Urease subunit gamma is a small chain of urease, the enzyme that hydrolyses urea. The site addressed here was a largely helical surface, bordered by loops and a short stretch of strand.

The target sequence was: MQLTPREVEKLMIYTLSDVAFKRKARGLKLNYPEAVSIITETAMEGARDGKSVEDVMKEASKVLTKDDVMDGVADLIPNVQVEAIFTDGSRLVTVHDPIK

The starting minibinder, of 65 residues, was: RNLSKDEKRALRQRLSDFLYRMFDTISGIPVAEIKANPVYGREHEDLIDDAFELLVPVLEAIENQ

Folding the sequences together gives this model.
Amino acid sequence: MQLTPREVEKLMIYTLSDVAFKRKARGLKLNYPEAVSIITETAMEGARDGKSVEDVMKEASKVLTKDDVMDGVADLIPNVQVEAIFTDGSRLVTVHDPIK
Amino acid sequence: RNLSKDEKRALRQRLSDFLYRMFDTISGIPVAEIKANPVYGREHEDLIDDAFELLVPVLEAIENQ
């Protein structure tokens, strides 16, 4: 059985985020691409779960704190913009200052 | 069956393209500048390599059904 293009993209974000979450679970501070991967995956999955844009933005802004990331990483991510697939279509989710 | 060398290379390129596309709109840093920066470039390539190592066995298991 072959995966559809959408299923392959889902696996890609899951594997990227899974690597980052496993590092976080081991007590490691996350670097820039690891933090972005987790925030992005959280937003994309919230949209697919049928949550509102507001709920997705709220949840994506809670997934990481400054203690979870290496010094300076929060400052490198002033916002995250993700085009996420909601039940009623694609929408742009902007999470401002996602690491507090 | 196992993925060929060419299939693995193409898969890694797709993963790399996907990761850099996710960063496309974040903070305004162009992809070319990320790739040229020795610290950020290494961090991105390391994440790609780690994620690729997880992705290959999953796809090979699916292909064996």
């Amino acid at each position: 059985m072959q995966l559809t293009p959408r299923e392959v993209e889902k696996l890609m974000i899951y594997t990227l985020s899974d690597v980052a979450f496993k590092r976080k679970a081991r007590g490691l501070k996350l670097n820039y691409p690891e933090a972005v991967s987790i925030i992005t995956e959280t937003a994309m999955e919230g949209a697919r779960d049928g949550k509102s844009v507001e709920d997705v933005m709220k949840e994506a802004s809670k997934v990481l704190t400054k203690d979870d990331v290496m010094d300076g990483v929060a400052d490198l991510i002033p916002n995250v913009q993700v085009e996420a697939i909601f039940t009623d279509g694609s929408r742009l989710v902007t999470v401002h200052d996602p690491i507090k | 069956r196992n993925l060929s060398k060419d299939e693995k290379r193409a898969l890694r390129q797709r993963l790399s393209d996907f990761l850099y596309r996710m960063f496309d709109t974040i903070s305004g840093i162009p992809v070319a500048e990320i790739k040229a920066n020795p610290v950020y470039g290494r961090e991105h390539e390391d994440l790609i390599d780690d994620a690729f190592e997880l992705l290959v066995p999953v796809l090979e298991a699916i292909e064996n059904q």

Binder helices 1 and 3 lay against a hydrophobic stretch of the target comprising L11, M12, L16 and V19, and against a neighbouring patch around Y32, P33 and V36. All structures and binding outcomes were computational estimates, and none was measured. Each mutant was built on and compared with the baseline, the best design up to that point.

## E43W/E63I

The E43W/E63I mutant was predicted to be a better binder than the starting design, and became the baseline. In helix 3, E43 had touched target N31 and P33, and the larger indole also reached Y32 and M70. Binder S27 gained a hydrogen bond to target Y32, while position 63 lost one to target Q2 and only grazed M1. The broader packing may have helped, but neither mutation was tested alone.

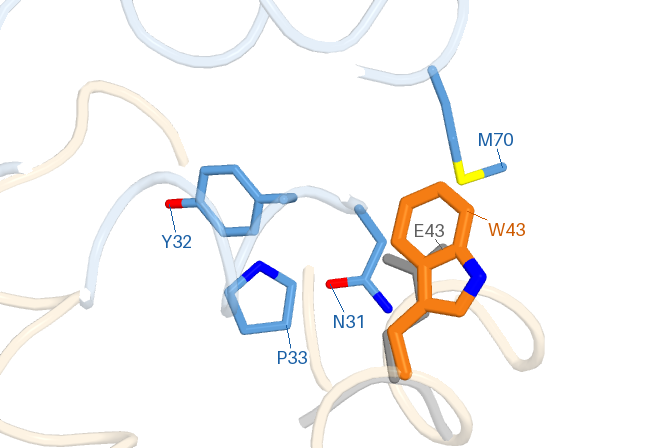
E43W beside target N31, Y32, P33 and M70, with the old side chain in gray, the new one in orange and target residues in blue. In every panel, a dashed line is a polar contact in that particular model; the text counts only contacts that most of the models share.

## L55E

The L55E substitution reduced predicted affinity and was discarded. This helix 3 position kept its contact with target L11 and gained a hydrogen bond to T15, but binder R14, M22 and A51 each lost packing. The new bond probably could not repay the cost of placing a carboxylate against a hydrophobic surface.

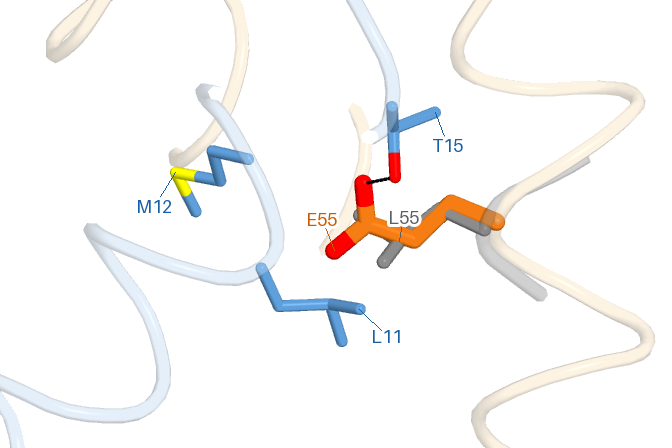
L55E with target L11, M12 and T15.

## L54Y

Introducing L54Y produced no appreciable shift in modelled binding, so leucine stayed. From helix 3, leucine had rested on target T15, and tyrosine extended to V19 as well. The position apparently had room for a ring but little use for one.

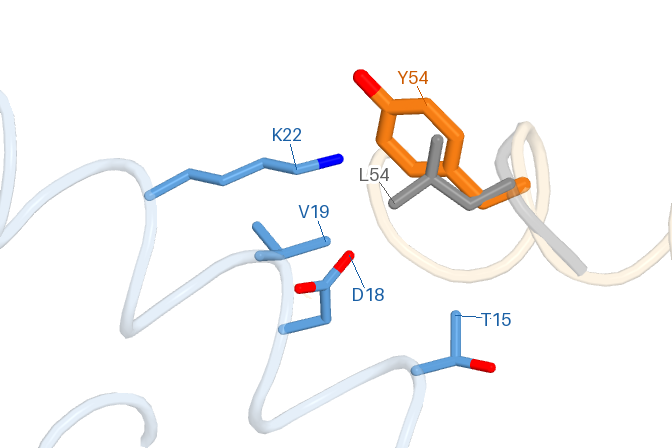
L54Y with target T15, D18, V19 and K22.

## V58R

Mutant V58R was computed to be affinity-enhancing and was carried forward. Valine, in helix 3, had touched only target L11. Arginine kept that contact, packed against and hydrogen-bonded to target T15, and formed a salt bridge with D18. Its aliphatic stem and charged tip seemed well matched to a place where hydrophobic surface gave way to polar groups.

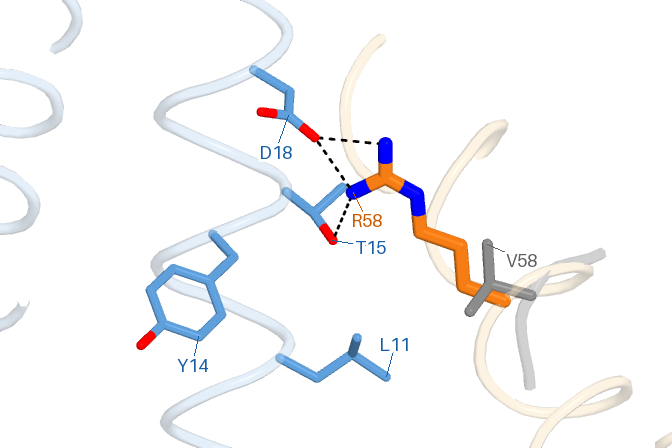
V58R with target L11, Y14, T15 and D18.

## R58W

Given R58W, binding was expected to diminish, and arginine was retained. Tryptophan lay against target L11 and Y14 but gave up the hydrogen bond to T15 and the salt bridge with D18. This suggested that arginine's polar interactions mattered more than its bulk.

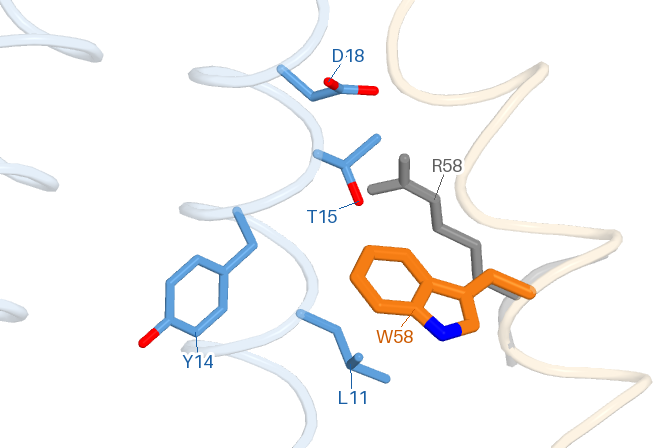
R58W with target L11, Y14, T15 and D18.

## Y40K/W43E

With Y40K/W43E, the binder was predicted to hold the target less avidly, and the baseline stood. Y40 had packed against target L76, whereas lysine merely brushed M70. Glutamate at 43 kept only a marginal contact with target N31. This end of helix 3 thus lost both aromatic contacts, and the cost could not be divided between them.

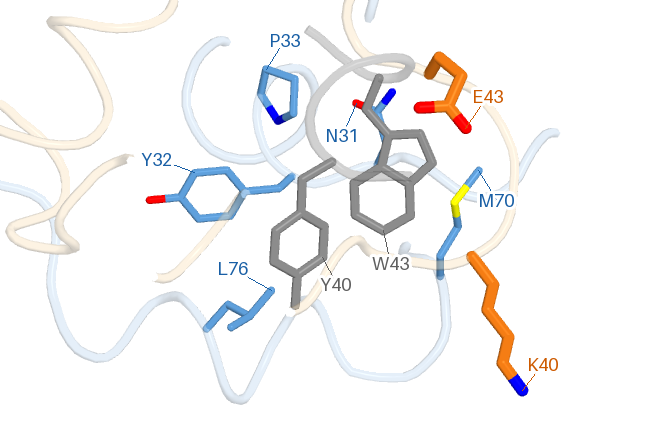
Y40K and W43E with target N31, Y32, P33, M70 and L76.

## F23A/I26A

The F23A/I26A mutant was modelled as a better binder than the baseline and replaced it. In helix 1, position 23 lost contact with target P33 and V36 but kept its packing and backbone hydrogen bond with Y32. Position 26 lost target V80 and kept V36, while binder M22 regained contact with target T40. Smaller side chains may have let the helix settle more comfortably, although the contacts alone did not explain the gain.

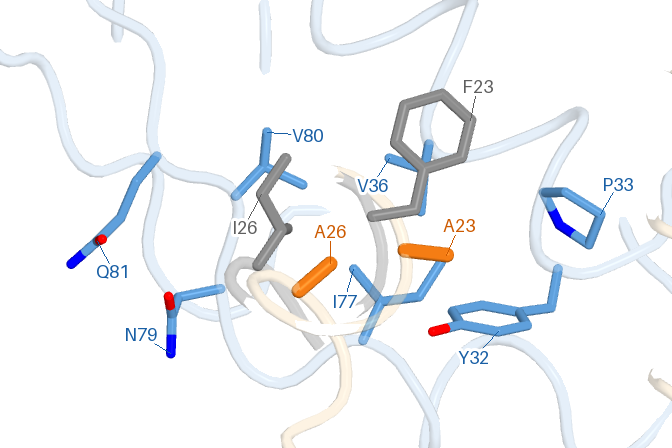
F23A and I26A with target Y32, P33, V36, I77, N79, V80 and Q81.

## F18L

The F18L substitution enhanced predicted affinity and was kept. Leucine preserved this helix 1 position's contacts with target E9, M12 and I13, losing only L16. Elsewhere, binder L11 reached target M12, and binder D50 formed a salt bridge with target R23. A more compact hydrophobic residue plausibly allowed a better fit across the interface.

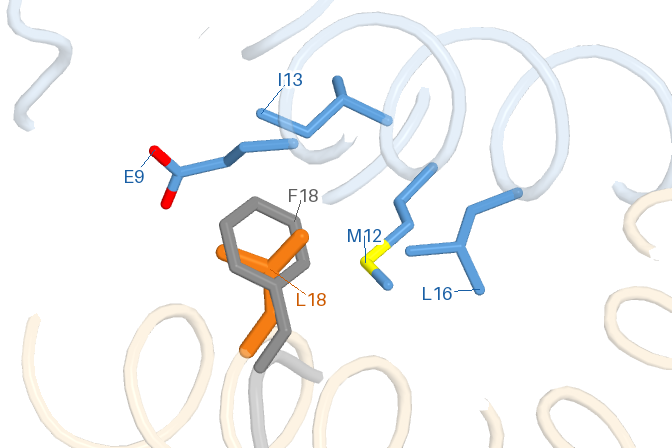
F18L with target E9, M12, I13 and L16.

## L18M/A51V

Introducing L18M/A51V brought a decline in computed binding, and both were dropped. Methionine touched target M12 and I13 but no longer E9. In helix 3, valine added target T15 and V19 to alanine's contact with L16. However, binder L47 lost target V19, and binder R58 came near the like-charged target K22. Either mutation could have disturbed the fit.

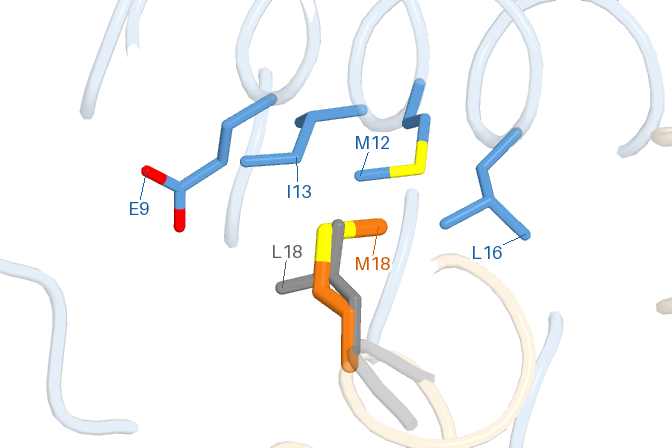
L18M with target E9, M12, I13 and L16.

## A23G/D24E/W43E

Mutant A23G/D24E/W43E was predicted to be affinity-enhancing and became the baseline. Glycine kept the backbone hydrogen bond to target Y32 without alanine's packing, and position 24 remained at the fringe of that ring. Glutamate at 43 touched target N31 and P33 but relinquished Y32 and M70, while binder Y40 gained contact with target Y32. The contacts offered no clear explanation, but tryptophan at 43 was evidently dispensable in this combination.

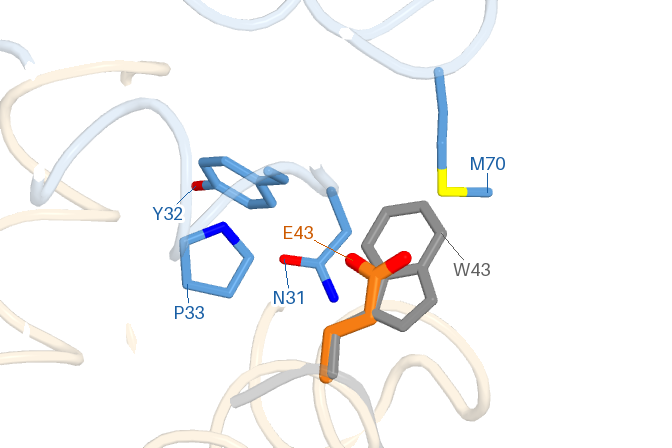
W43E with target N31, Y32, P33 and M70.

## L19M/V31I/H44F

Given L19M/V31I/H44F, binding was expected to be essentially unaltered, and none was adopted. Position 19, in helix 1, still met target L16 and P33, and position 44, in helix 3, still met target Y32 and P33. Position 31, in helix 2, made no persistent contact before or after. Side chains of similar size seemed to fill the same roles.

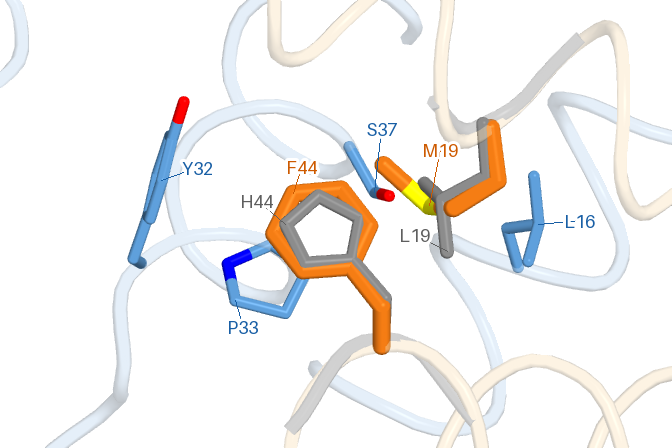
L19M and H44F with target L16, Y32, P33 and S37.

## S27R/R58V

With S27R/R58V, the design was predicted to bind far less avidly and was set aside. In helix 1, serine had hydrogen-bonded to target Y32 and nestled against Y32 and L76, whereas arginine only skimmed L76, P78 and N79. Valine at 58 kept target L11 but lost the bonds to T15 and D18. Polar anchors disappeared at both ends of the site, and both losses probably contributed.

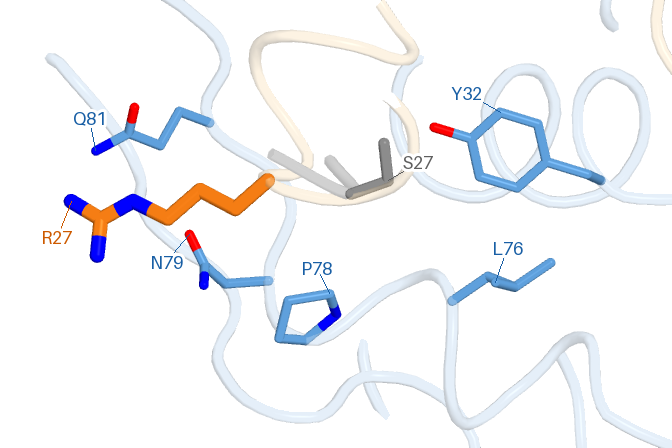
S27R with target Y32, L76, P78, N79 and Q81.

## A26Y/H44W

The A26Y/H44W mutant was computed to be a much worse binder than the baseline and was rejected. Tyrosine kept alanine's contact with target V36, added V80 and Q81, and hydrogen-bonded to T40. Tryptophan, like histidine, lay on target Y32 and P33. However, binder T25 lost target Q81, and binder Y40 lost target Y32. Crowding by one or both rings may have outweighed the added contacts.

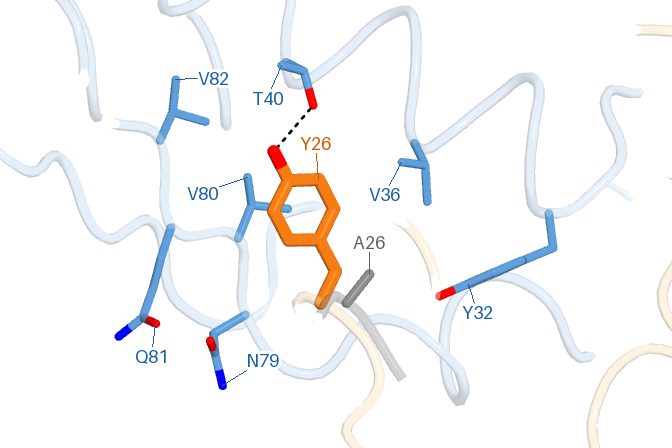
A26Y with target Y32, V36, T40, N79, V80, Q81 and V82.

## D50Y/A51M

The D50Y/A51M substitutions sharply reduced predicted affinity and were not kept. Both helix 3 positions retained their target partners, V19 for position 50 and T15 and L16 for position 51. In helix 1, however, binder L15, L18 and L19 lost target L16, I13 and P33, respectively. Extra bulk on one helix may have lifted the other away.

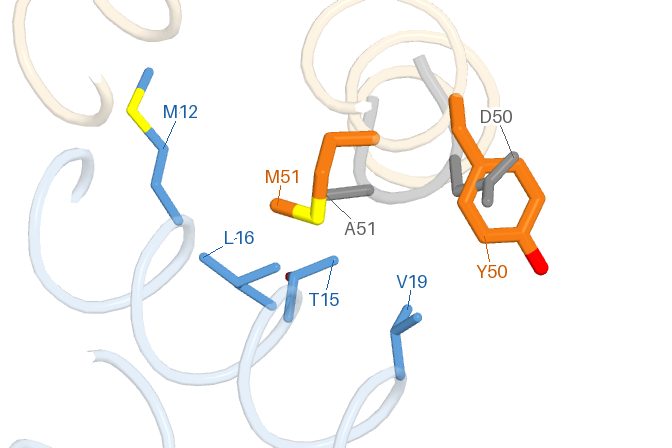
D50Y and A51M with target M12, T15, L16 and V19.

## S27H/I34G

Introducing S27H/I34G caused a steep decline in modelled binding, leaving the baseline in place. Histidine lost serine's contacts with target Y32 and L76, and glycine in helix 2 lost isoleucine's glancing contact with Y32. That tyrosine now hydrogen-bonded to binder M22 and T25 instead of G23 and S27. Histidine may have been too large, though glycine could also have destabilised helix 2.

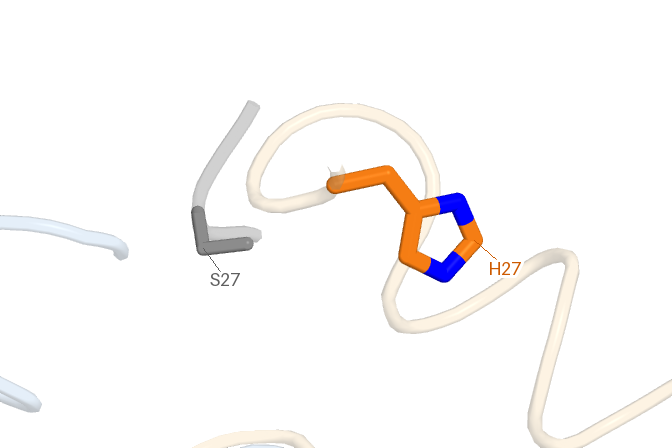
S27H, with the old binder superimposed on the new pose and no target residue near enough to be drawn.

## M22V

Mutant M22V was computed to be affinity-lowering, so methionine stayed. From helix 1, methionine had spanned target V36 and T40, whereas valine reached only V36. Its shorter reach, and perhaps the lower helix propensity of a β-branched residue, could account for the loss.

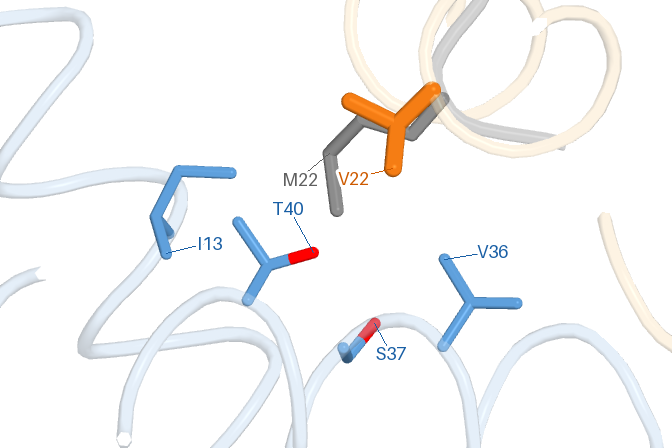
M22V with target I13, V36, S37 and T40.

## D50P

Given D50P, weaker binding was expected, and aspartate was retained. Proline still touched target V19, but binder H44 lost its packing against target Y32 and P33. Lacking a backbone amide hydrogen, proline probably distorted helix 3.

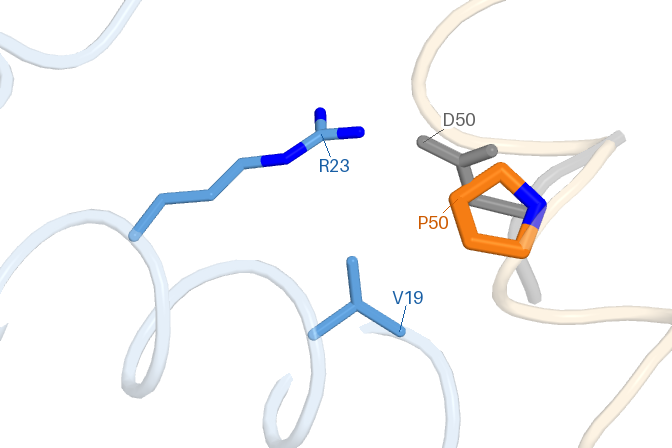
D50P with target V19 and R23.

## The resulting design and the target's preferences

The best design was the baseline established by A23G/D24E/W43E. It differed from the start by F18L/F23G/D24E/I26A/V58R/E63I and was predicted to bind far better, with a confidently modelled interface.

Its sequence was: RNLSKDEKRALRQRLSDLLYRMGETASGIPVAEIKANPVYGREHEDLIDDAFELLVPRLEAIINQ

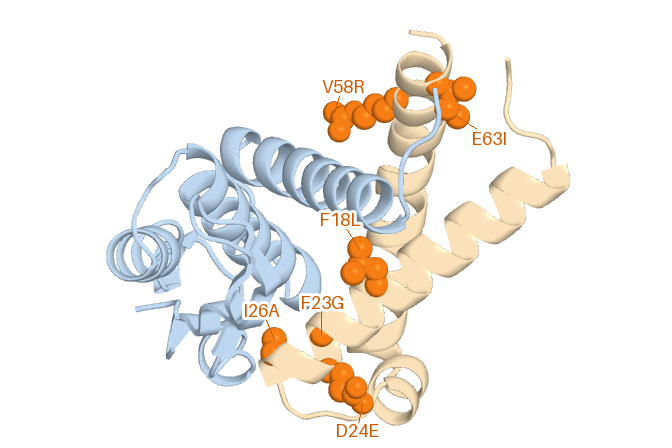
The final complex, with the target in pale blue, the binder in pale orange and side chains that differ from the start as orange spheres.

The predictions favored an aliphatic core, with binder L15, L18, L19, L47, A51 and L55 covering the target helix from L11 to V19. Leucine was preferred to phenylalanine at 18, and methionine to valine at 22. At one end of this core, arginine at 58 did better than valine or tryptophan, bonding to target T15 and D18. At the other, target Y32 was best served by small binder residues at 23, 26 and 27, with hydrogen bonds from the G23 backbone and S27, and by rings at 40 and 44.

Conservative changes at binder positions 19, 31 and 44, and tyrosine at 54, were tolerated without predicted benefit. The predictions argued against a carboxylate at 55 and proline at 50 and, on the evidence of combined mutations only, against added bulk at 26, 27 and 51. Overall, they favored side chains that let both helices sit against the target over larger ones that added contacts at their neighbours' expense.